Student: The target is a tetratricopeptide repeat protein from Hallella, and this is the stretch used, numbered sequentially: MTTSTNHGASASNAAHAYEPDLARSYNNLANLYRDTQRFTESEKMYKAALEIRKRLAEANPQAYEPVLADSYCNLAILYYDTQRFNESEDMYNAALAIRERLGIEQPR
The binder is a nanobody, also numbered straight along its chain rather than by an antibody scheme, and it starts as: EVKLVESGGGLVQPGGSLRLSCAASGSSGFFMKAGWYRQTPGKQRDLVADIKLRGGTKYGDSVKGRFTISRDNTKNTVYLQMNSLKPEDTAVYYCYGEDFRSRTYWGQGTQVTVSS

A model of the two together, with the target as the first chain:
Amino acid sequence: MTTSTNHGASASNAAHAYEPDLARSYNNLANLYRDTQRFTESEKMYKAALEIRKRLAEANPQAYEPVLADSYCNLAILYYDTQRFNESEDMYNAALAIRERLGIEQPR
Amino acid sequence: EVKLVESGGGLVQPGGSLRLSCAASGSSGFFMKAGWYRQTPGKQRDLVADIKLRGGTKYGDSVKGRFTISRDNTKNTVYLQMNSLKPEDTAVYYCYGEDFRSRTYWGQGTQVTVSS
């Protein structure tokens, strides 16, 4: 991607361009916190990635709903591993709803 | 990789009981939904029972009131208590699970035989 000189459109596009990488970085940090049993910090980072991915998916669902669903699944797993089963199922149901819209594999 | 291990099948007389177990191993992520299908020769697998993470259950019509599904989330294990067994319950019972990414896993199956 080349940097555009159109101030309004270029600034919006540039902000969107770095946000997928930022969300991925938050997700990776959340994984590290989870793996070292720092669950409060992990939840905070997964939620930060989730919020970015919600915004990205509103603007471009086909591009970003898959990673949004992944963020919901990561929280579902974290909540399961910390025995927060109601919250875990809620996150899973959110991910499932996205995958059904996208036509991703269902159990037979 | 997640592996499903079934146990508890066997031969039983009509009216008897069996308890099947299915343990999931491999990954820390546990199955959102898990349960049992059964298959007799020449037929498709039929749902016996499934259970969701919070305990919501679904049963096949022919087993309602006789079979009870339950789960222990801390052990990644699902159980099927089969009471009042009939010859028609004779089948291979397959544990199945759906992970948090909606991928489906099947066990190798365990034989249940109900005969006088």
């Amino acid at each position: 991607m080349t940097t555009s000189t159109n101030h309004g459109a270029s600034a919006s596009n540039a902000a969107h361009a770095y946000e997928p990488d930022l969300a991925r970085s938050y997700n990776n940090l959340a994984n590290l916190y989870r793996d070292t049993q720092r669950f409060t910090e992990s939840e905070k980072m997964y939620k930060a990635a989730l919020e970015i991915r919600k915004r990205l998916a509103e603007a471009n669902p086909q591009a970003y709903e898959p990673v949004l669903a992944d963020s919901y699944c990561n929280l579902a797993i974290l909540y399961y591993d910390t025995q927060r089963f109601n919250e875990s199922e809620d996150m899973y149901n959110a991910a499932l709803a996205i995958r059904e819209r996208l036509g991703i594999e269902q159990p037979r | 990789e997640v592996k499903l291990v079934e146990s508890g099948g066997g031969l039983v007389q009509p009216g008897g009981s069996l308890r099947l177990s299915c343990a999931a191993s491999g990954s820390s992520g546990f199955f959102m939904k898990a349960g049992w299908y059964r298959q007799t020769p020449g037929k498709q697998r039929d749902l016996v029972a499934d259970i969701k993470l919070r305990g919501g259950t679904k049963y096949g019509d022919s087993v309602k009131g006789r079979f009870t599904i339950s789960r222990d989330n801390t052990k990644n294990t699902v159980y099927l208590q089969m009471n009042s067994l009939k010859p028609e319950d004779t089948a291979v019972y397959y544990c199945y699970g759906e992970d948090f990414r909606s991928r489906t896993y099947w066990g190798q199956g365990t034989q249940v035989t109900v005969s006088s």
Both the complex structures and the verdicts on binding come from computation, not from measurement. The first variant has two substitutions, M to F at position 32 in CDR1 and R to A at position 54 in CDR2. In the parent sequence, M32 lies against the target's E89 and Y92. R54 contacts the target's N86 and E89, forms salt bridges with E89 and D90, and hydrogen-bonds to E89 through its backbone. True or false: compared with the parent sequence, this pair changes binding to the target very little?

Tutor: False; binding is predicted to improve. Both substitutions join the parent sequence. F32 still rests on the target's E89 and Y92, now with an aromatic ring. A54 gives up the salt bridges but keeps its backbone hydrogen bond and its contact with E89. The salt bridges were evidently not essential in this setting, but the two changes came together, so neither can be given the credit.

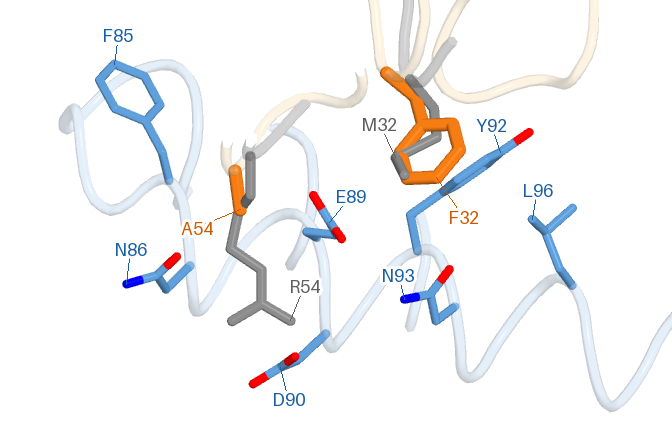
M to F at position 32 and R to A at position 54, with the old side chains in gray, the new ones in orange and the target's residues, including E89, D90 and Y92, in blue. Only one of the repeated predictions is pictured each time, with dashes for its possible hydrogen bonds; the text follows the consensus of the predictions, so the two can differ.

Student: Next, L to I at position 53 in CDR2 with E to V at position 98 in CDR3. L53 sits among the target's Y80, F85, S88 and E89, and its backbone hydrogen-bonds to E89. E98 hydrogen-bonds to the target's Y92. Is this pair expected to increase the affinity of the binder for the target?

Tutor: No; no change is expected, so the parent sequence stands. I53 keeps its contacts with the target's Y80, S88 and E89 but loses F85 and the backbone hydrogen bond. V98 cannot hydrogen-bond through its side chain and only grazes Y92. The binder's K52 gains a contact with E89, which may offset part of the loss.

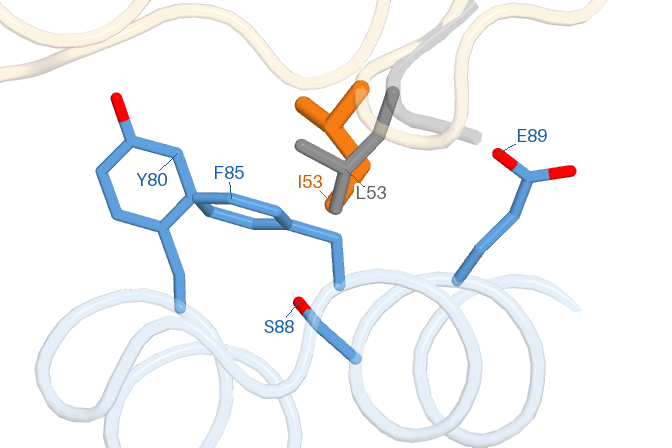
L to I at position 53, shown with the target's Y80, F85, S88 and E89.

Student: Now two neighbors in CDR3: R to D at position 101 and S to M at position 102. R101 hydrogen-bonds to the target's N74. S102 hydrogen-bonds to the target's Y92 and R99, and its backbone also bonds to Y92. Does this pair reduce the binder's affinity for the target?

Tutor: Yes, it is predicted to reduce it, and the parent sequence is kept. The model does not settle on a trustworthy placement for this variant, so there are no new contacts to read. One likely factor is that methionine's side chain cannot replace serine's hydrogen bonds. The aspartate was introduced at the same time, though, so the blame can't be divided.

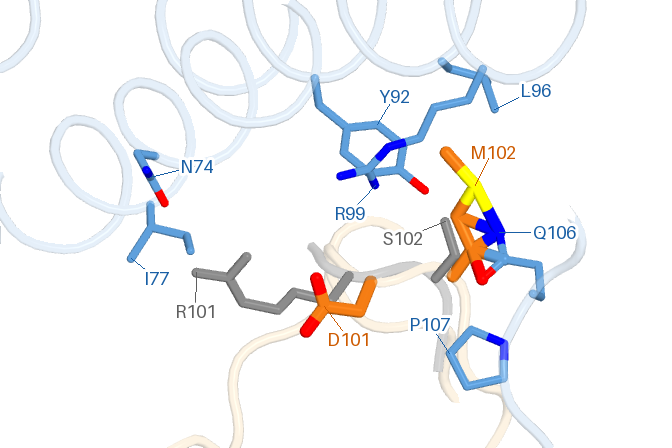
R to D at position 101 and S to M at position 102, near the target's N74, Y92 and R99.

Student: Back to CDR2, with a single substitution: A to N at position 54. A54 touches the target's E89 and hydrogen-bonds to it through its backbone. Is this variant an improvement over the parent sequence for binding the target?

Tutor: No, it's predicted to be a step backward, so A54 stays. Here too the modelled pose is unreliable, and no contacts can be listed for N54. Size alone is a poor explanation, because the larger arginine occupied this position in the starting sequence. The contacts leave the reason open.

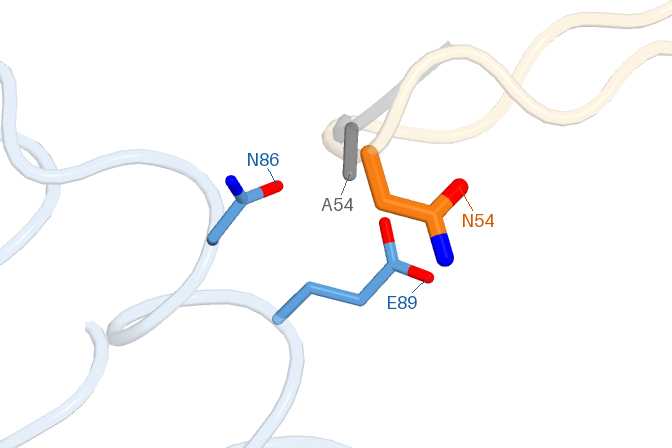
A to N at position 54, laid onto the earlier pose beside the target's N86 and E89.

Student: What about A to G at position 54 together with R to Y at position 101? A54 has the contact and backbone hydrogen bond to the target's E89, and R101 has its hydrogen bond to the target's N74. True or false: compared with the parent sequence, this pair changes binding to the target very little?

Tutor: False; binding is predicted to deteriorate, and by a large margin. The parent sequence carries on unchanged. No dependable pose emerges, so the contacts of G54 and Y101 are unknown. Glycine removes the small side chain that met E89, and tyrosine removes arginine's positive charge. Either loss could matter, and this variant cannot separate them.

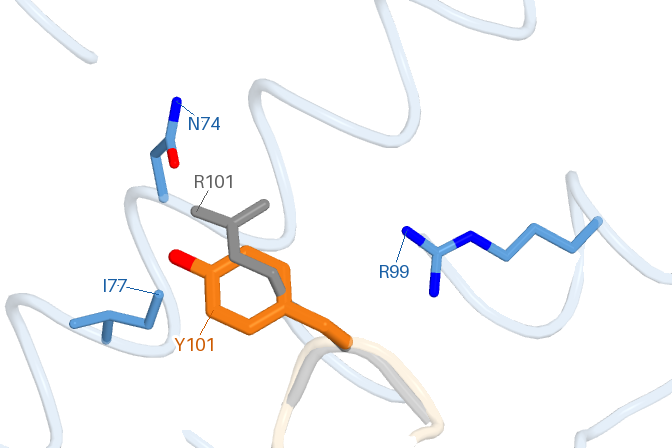
R to Y at position 101, laid onto the earlier pose near the target's N74, I77 and R99.

Student: Then L to K at position 53 with S to L at position 102. L53 contacts the target's Y80, F85, S88 and E89, with a backbone hydrogen bond to E89. S102 holds its hydrogen bonds to the target's Y92 and R99. Is this pair expected to increase the affinity of the binder for the target?

Tutor: No; a decrease is expected, and a large one. The parent sequence is retained. Once more the placement is too uncertain to give contacts. Lysine puts a charge where a nonpolar side chain met the target's aromatic Y80 and F85, while leucine cannot hydrogen-bond through its side chain as serine does. Both are plausible causes, but they were not tested apart.

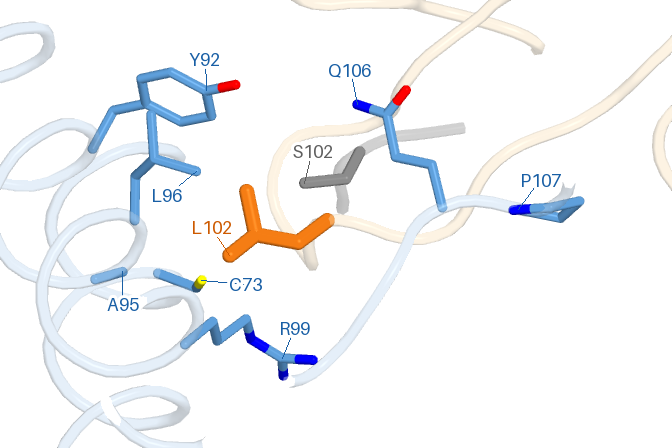
S to L at position 102, with the target's Y92, L96, R99 and Q106 among the residues around it.

Student: Take E to N at position 98 in CDR3, alone this time. E98 hydrogen-bonds to the target's Y92. Does this substitution reduce the binder's affinity for the target?

Tutor: No, it is predicted to leave it as it is, and E98 remains in the parent sequence. N98 loses the bond to Y92 and has only a marginal contact with the target's Q106. The binder's S102 also loses its backbone hydrogen bond to Y92. The prediction therefore suggests that the bond from E98 contributes little, since a polar but uncharged side chain does about as well.

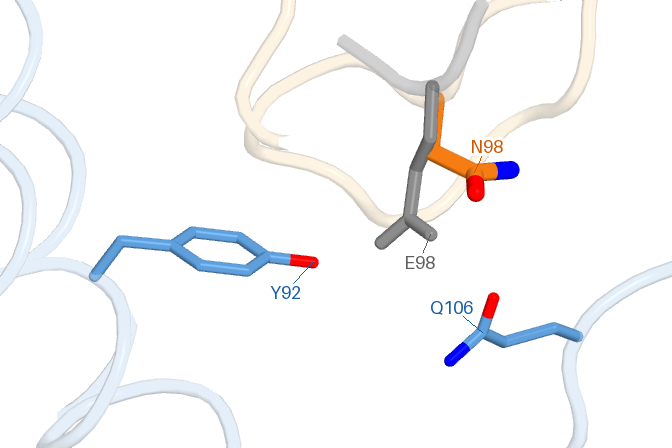
E to N at position 98, shown with the target's Y92 and Q106.

Student: In CDR1, consider G to R at position 29 with F to Q at position 32. G29 makes only slight contact with the target's Y80, while F32 lies against the target's E89 and Y92. Is this variant an improvement over the parent sequence for binding the target?

Tutor: No, it's predicted to be on par, and the parent sequence does not change. R29 reaches the target's I77 but comes near R34, which has the same charge. Q32 keeps touching Y92 and adds a hydrogen bond to it, while contact with E89 disappears. That new bond may partly make up for the lost aromatic ring.

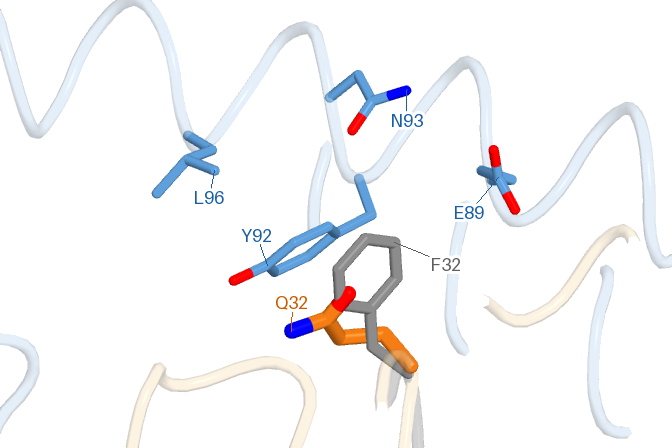
F to Q at position 32, with the target's E89, Y92, N93 and L96.

Student: Staying in CDR1, F to G at position 30 removes an entire aromatic side chain. F30 rests on the target's Y80. True or false: compared with the parent sequence, this substitution changes binding to the target very little?

Tutor: False; binding is predicted to improve, and G30 enters the parent sequence. G30 has only a faint contact with Y80, but the binder's F32 now also reaches the target's L96. A bulky ring at position 30 may cost more than its contact with Y80 returns.

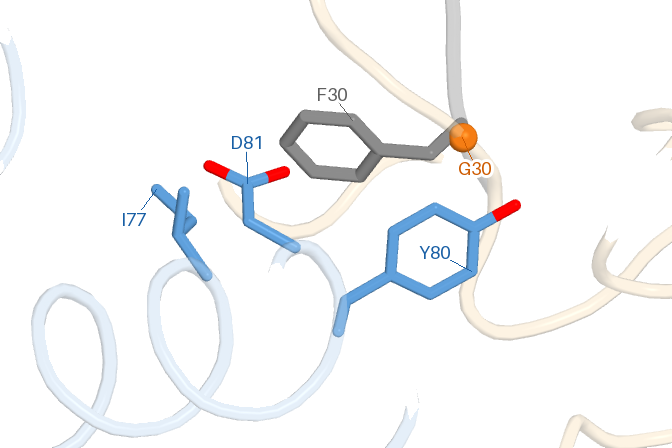
F to G at position 30, near the target's I77, Y80 and D81.

Student: With G30 in place, the next pair is G to T at position 29 and F to W at position 31, both in CDR1. G29 lightly touches the target's Y80 and D81, and F31 lightly touches Y80. Is this pair expected to increase the affinity of the binder for the target?

Tutor: No; a decrease is expected, and the parent sequence holds. T29 keeps a slight contact with Y80, and W31 has no lasting contact with the target. Nearby, the binder's F32 gains contact with the target's N93, while A54 loses its contact with E89. The larger side chains may disturb their surroundings, but the contacts don't show which one is responsible.

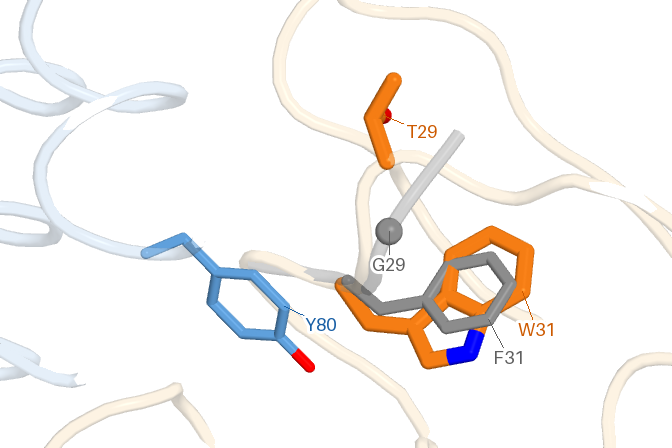
G to T at position 29 and F to W at position 31, shown with the target's Y80.

Student: Position 53 again, this time L to V by itself. L53 touches the target's Y80, F85, S88 and E89, and its backbone hydrogen-bonds to E89. Does this substitution reduce the binder's affinity for the target?

Tutor: No, it is predicted to raise it, and V53 joins the parent sequence. V53 still meets the target's Y80, F85 and E89, though it loses S88 and the backbone hydrogen bond. Around it, the binder's K52 gains contact with E89, A54 with N86, and N73 with Y80. Valine is nonpolar but smaller than leucine, which may let these neighbors come closer.

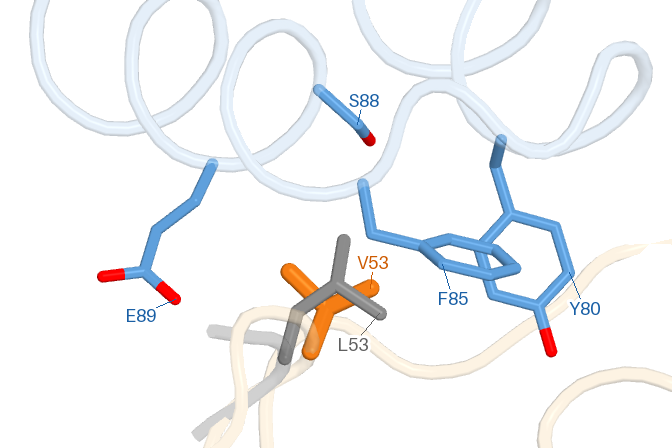
L to V at position 53, among the target's Y80, F85, S88 and E89.

Student: Now Y to L at position 96, at the start of CDR3. Y96 has no steady contact with the target. Is this variant an improvement over the parent sequence for binding the target?

Tutor: No, it's predicted to be on par, so Y96 is kept. L96 in the binder has no steady contact with the target either. That fits a position lying outside the working interface.

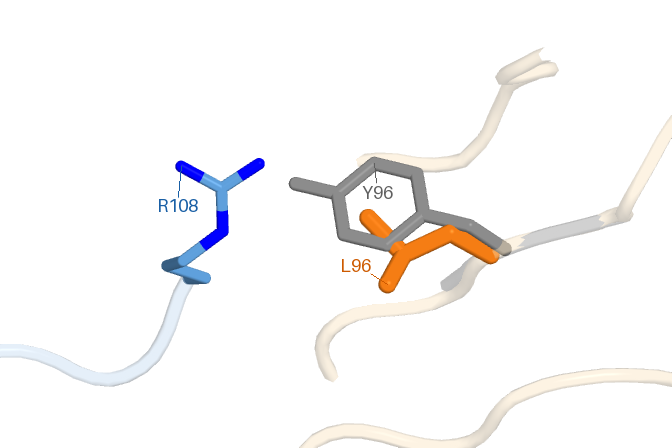
Y to L at position 96 of the binder, with the target's R108.

Student: Returning to position 32, the substitution is F to P. F32 now contacts the target's E89, Y92 and L96. True or false: compared with the parent sequence, this changes binding to the target very little?

Tutor: False; binding is predicted to deteriorate, and F32 remains. P32 touches only Y92. In CDR3, S102 loses its backbone hydrogen bond to Y92 and its bond to the target's R99, although F100 gains a backbone hydrogen bond to R99. Proline's side chain offers neither an aromatic ring nor a hydrogen-bonding group, which may be why it does worse here than phenylalanine.

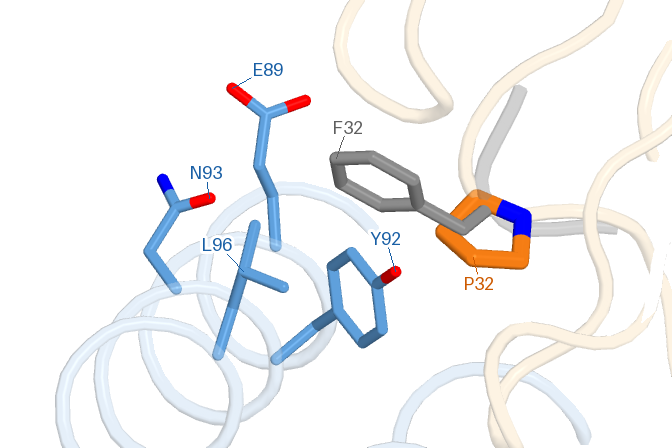
F to P at position 32, with the target's E89, Y92, N93 and L96.

Student: Next is D to A at position 99 in CDR3. D99 hydrogen-bonds to the target's Y92 through its backbone, not its side chain. Is this substitution expected to increase the affinity of the binder for the target?

Tutor: No; a decrease is expected, and D99 is retained. A99 makes the same backbone hydrogen bond to Y92, so the listed contacts do not explain the loss.

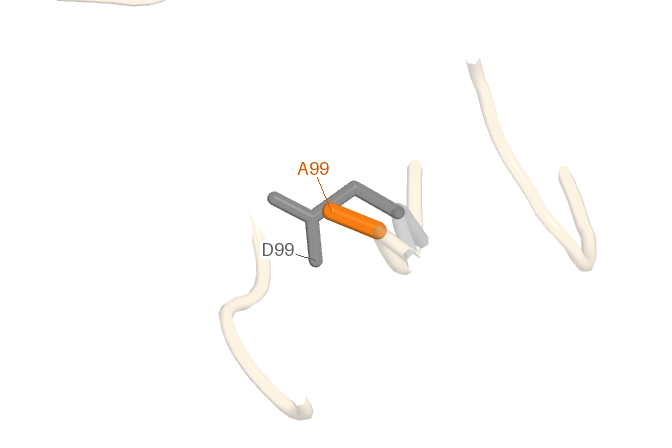
D to A at position 99, where no target residue lies close enough to be drawn.

Student: Then S to G at position 28 in CDR1 with K to R at position 52 in CDR2. S28 has a slight contact with the target's D81, and K52 lies against the target's E89. Does this pair reduce the binder's affinity for the target?

Tutor: No, it is predicted to leave it as it is, and the parent sequence stays the same. G28 has no steady contact, while R52 still lies against E89. Arginine preserves lysine's positive charge beside the negative E89, which suits the unchanged prediction.

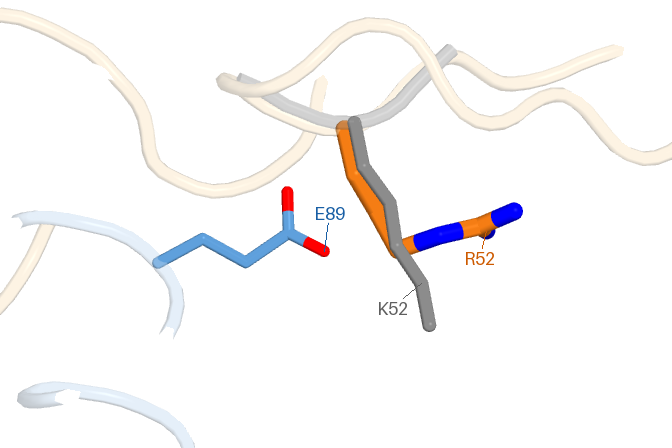
K to R at position 52, beside the target's E89.

Student: What if position 30 goes from G to W? G30 has only a faint contact with the target's Y80. Is this variant an improvement over the parent sequence for binding the target?

Tutor: No, it's predicted to be a large step backward, and G30 is kept. W30 does gain a firm contact with Y80, yet the prediction falls sharply. As with phenylalanine here, the bulk probably costs more than the contact is worth.

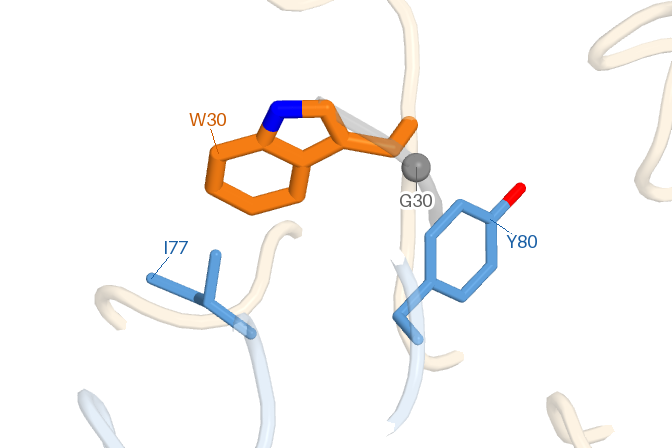
G to W at position 30, near the target's I77 and Y80.

Student: Which sequence ends up as the overall best?

Tutor: The one combining G30, F32, V53 and A54. It is predicted to bind far better than the starting sequence, and its modelled interface is confident: EVKLVESGGGLVQPGGSLRLSCAASGSSGGFFKAGWYRQTPGKQRDLVADIKVAGGTKYGDSVKGRFTISRDNTKNTVYLQMNSLKPEDTAVYYCYGEDFRSRTYWGQGTQVTVSS

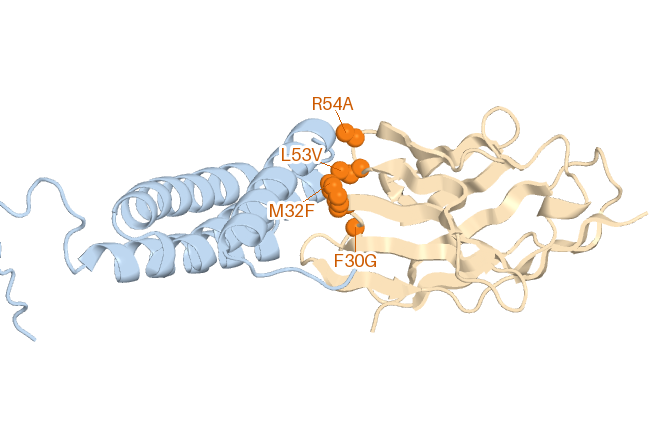
The whole final complex, with the target in pale blue, the binder in pale orange and the side chains that differ from the start as orange spheres.

Student: What does this target want from a binder, then?

Tutor: The predictions favor a compact, mostly nonpolar contact with the target's helices around Y80, E89 and Y92, framed by a few polar bonds.

In CDR1, position 30 should be small: glycine is favored over phenylalanine, and tryptophan is strongly disfavored. Position 32 suits an aromatic side chain against E89, Y92 and L96. Glutamine held level alongside a second change, while proline did worse.

In CDR2, position 53 wants a modest nonpolar side chain beside Y80 and F85. Valine is favored over leucine, isoleucine was level in a pair, and lysine appeared in a pair that fell badly. At position 54, alanine is the safest choice: asparagine alone did worse, and glycine was in another failing pair. At position 52, a positive charge facing E89 seems suitable.

In CDR3, F100 fills a largely nonpolar patch formed by A76, I77, Y80 and Y92, though no substitution tested it. S102 is best left as a small hydrogen-bonding residue near Y92 and R99, and R101 is best left alone, but both were changed only in pairs. D99 is worth keeping for reasons the contacts don't reveal. Positions 96 and 98 look more tolerant.

The broader lesson is to avoid judging a substitution by its own contacts alone. Tryptophan at position 30 gained one and was predicted to bind far worse, while glycine gave one up and was predicted to bind better.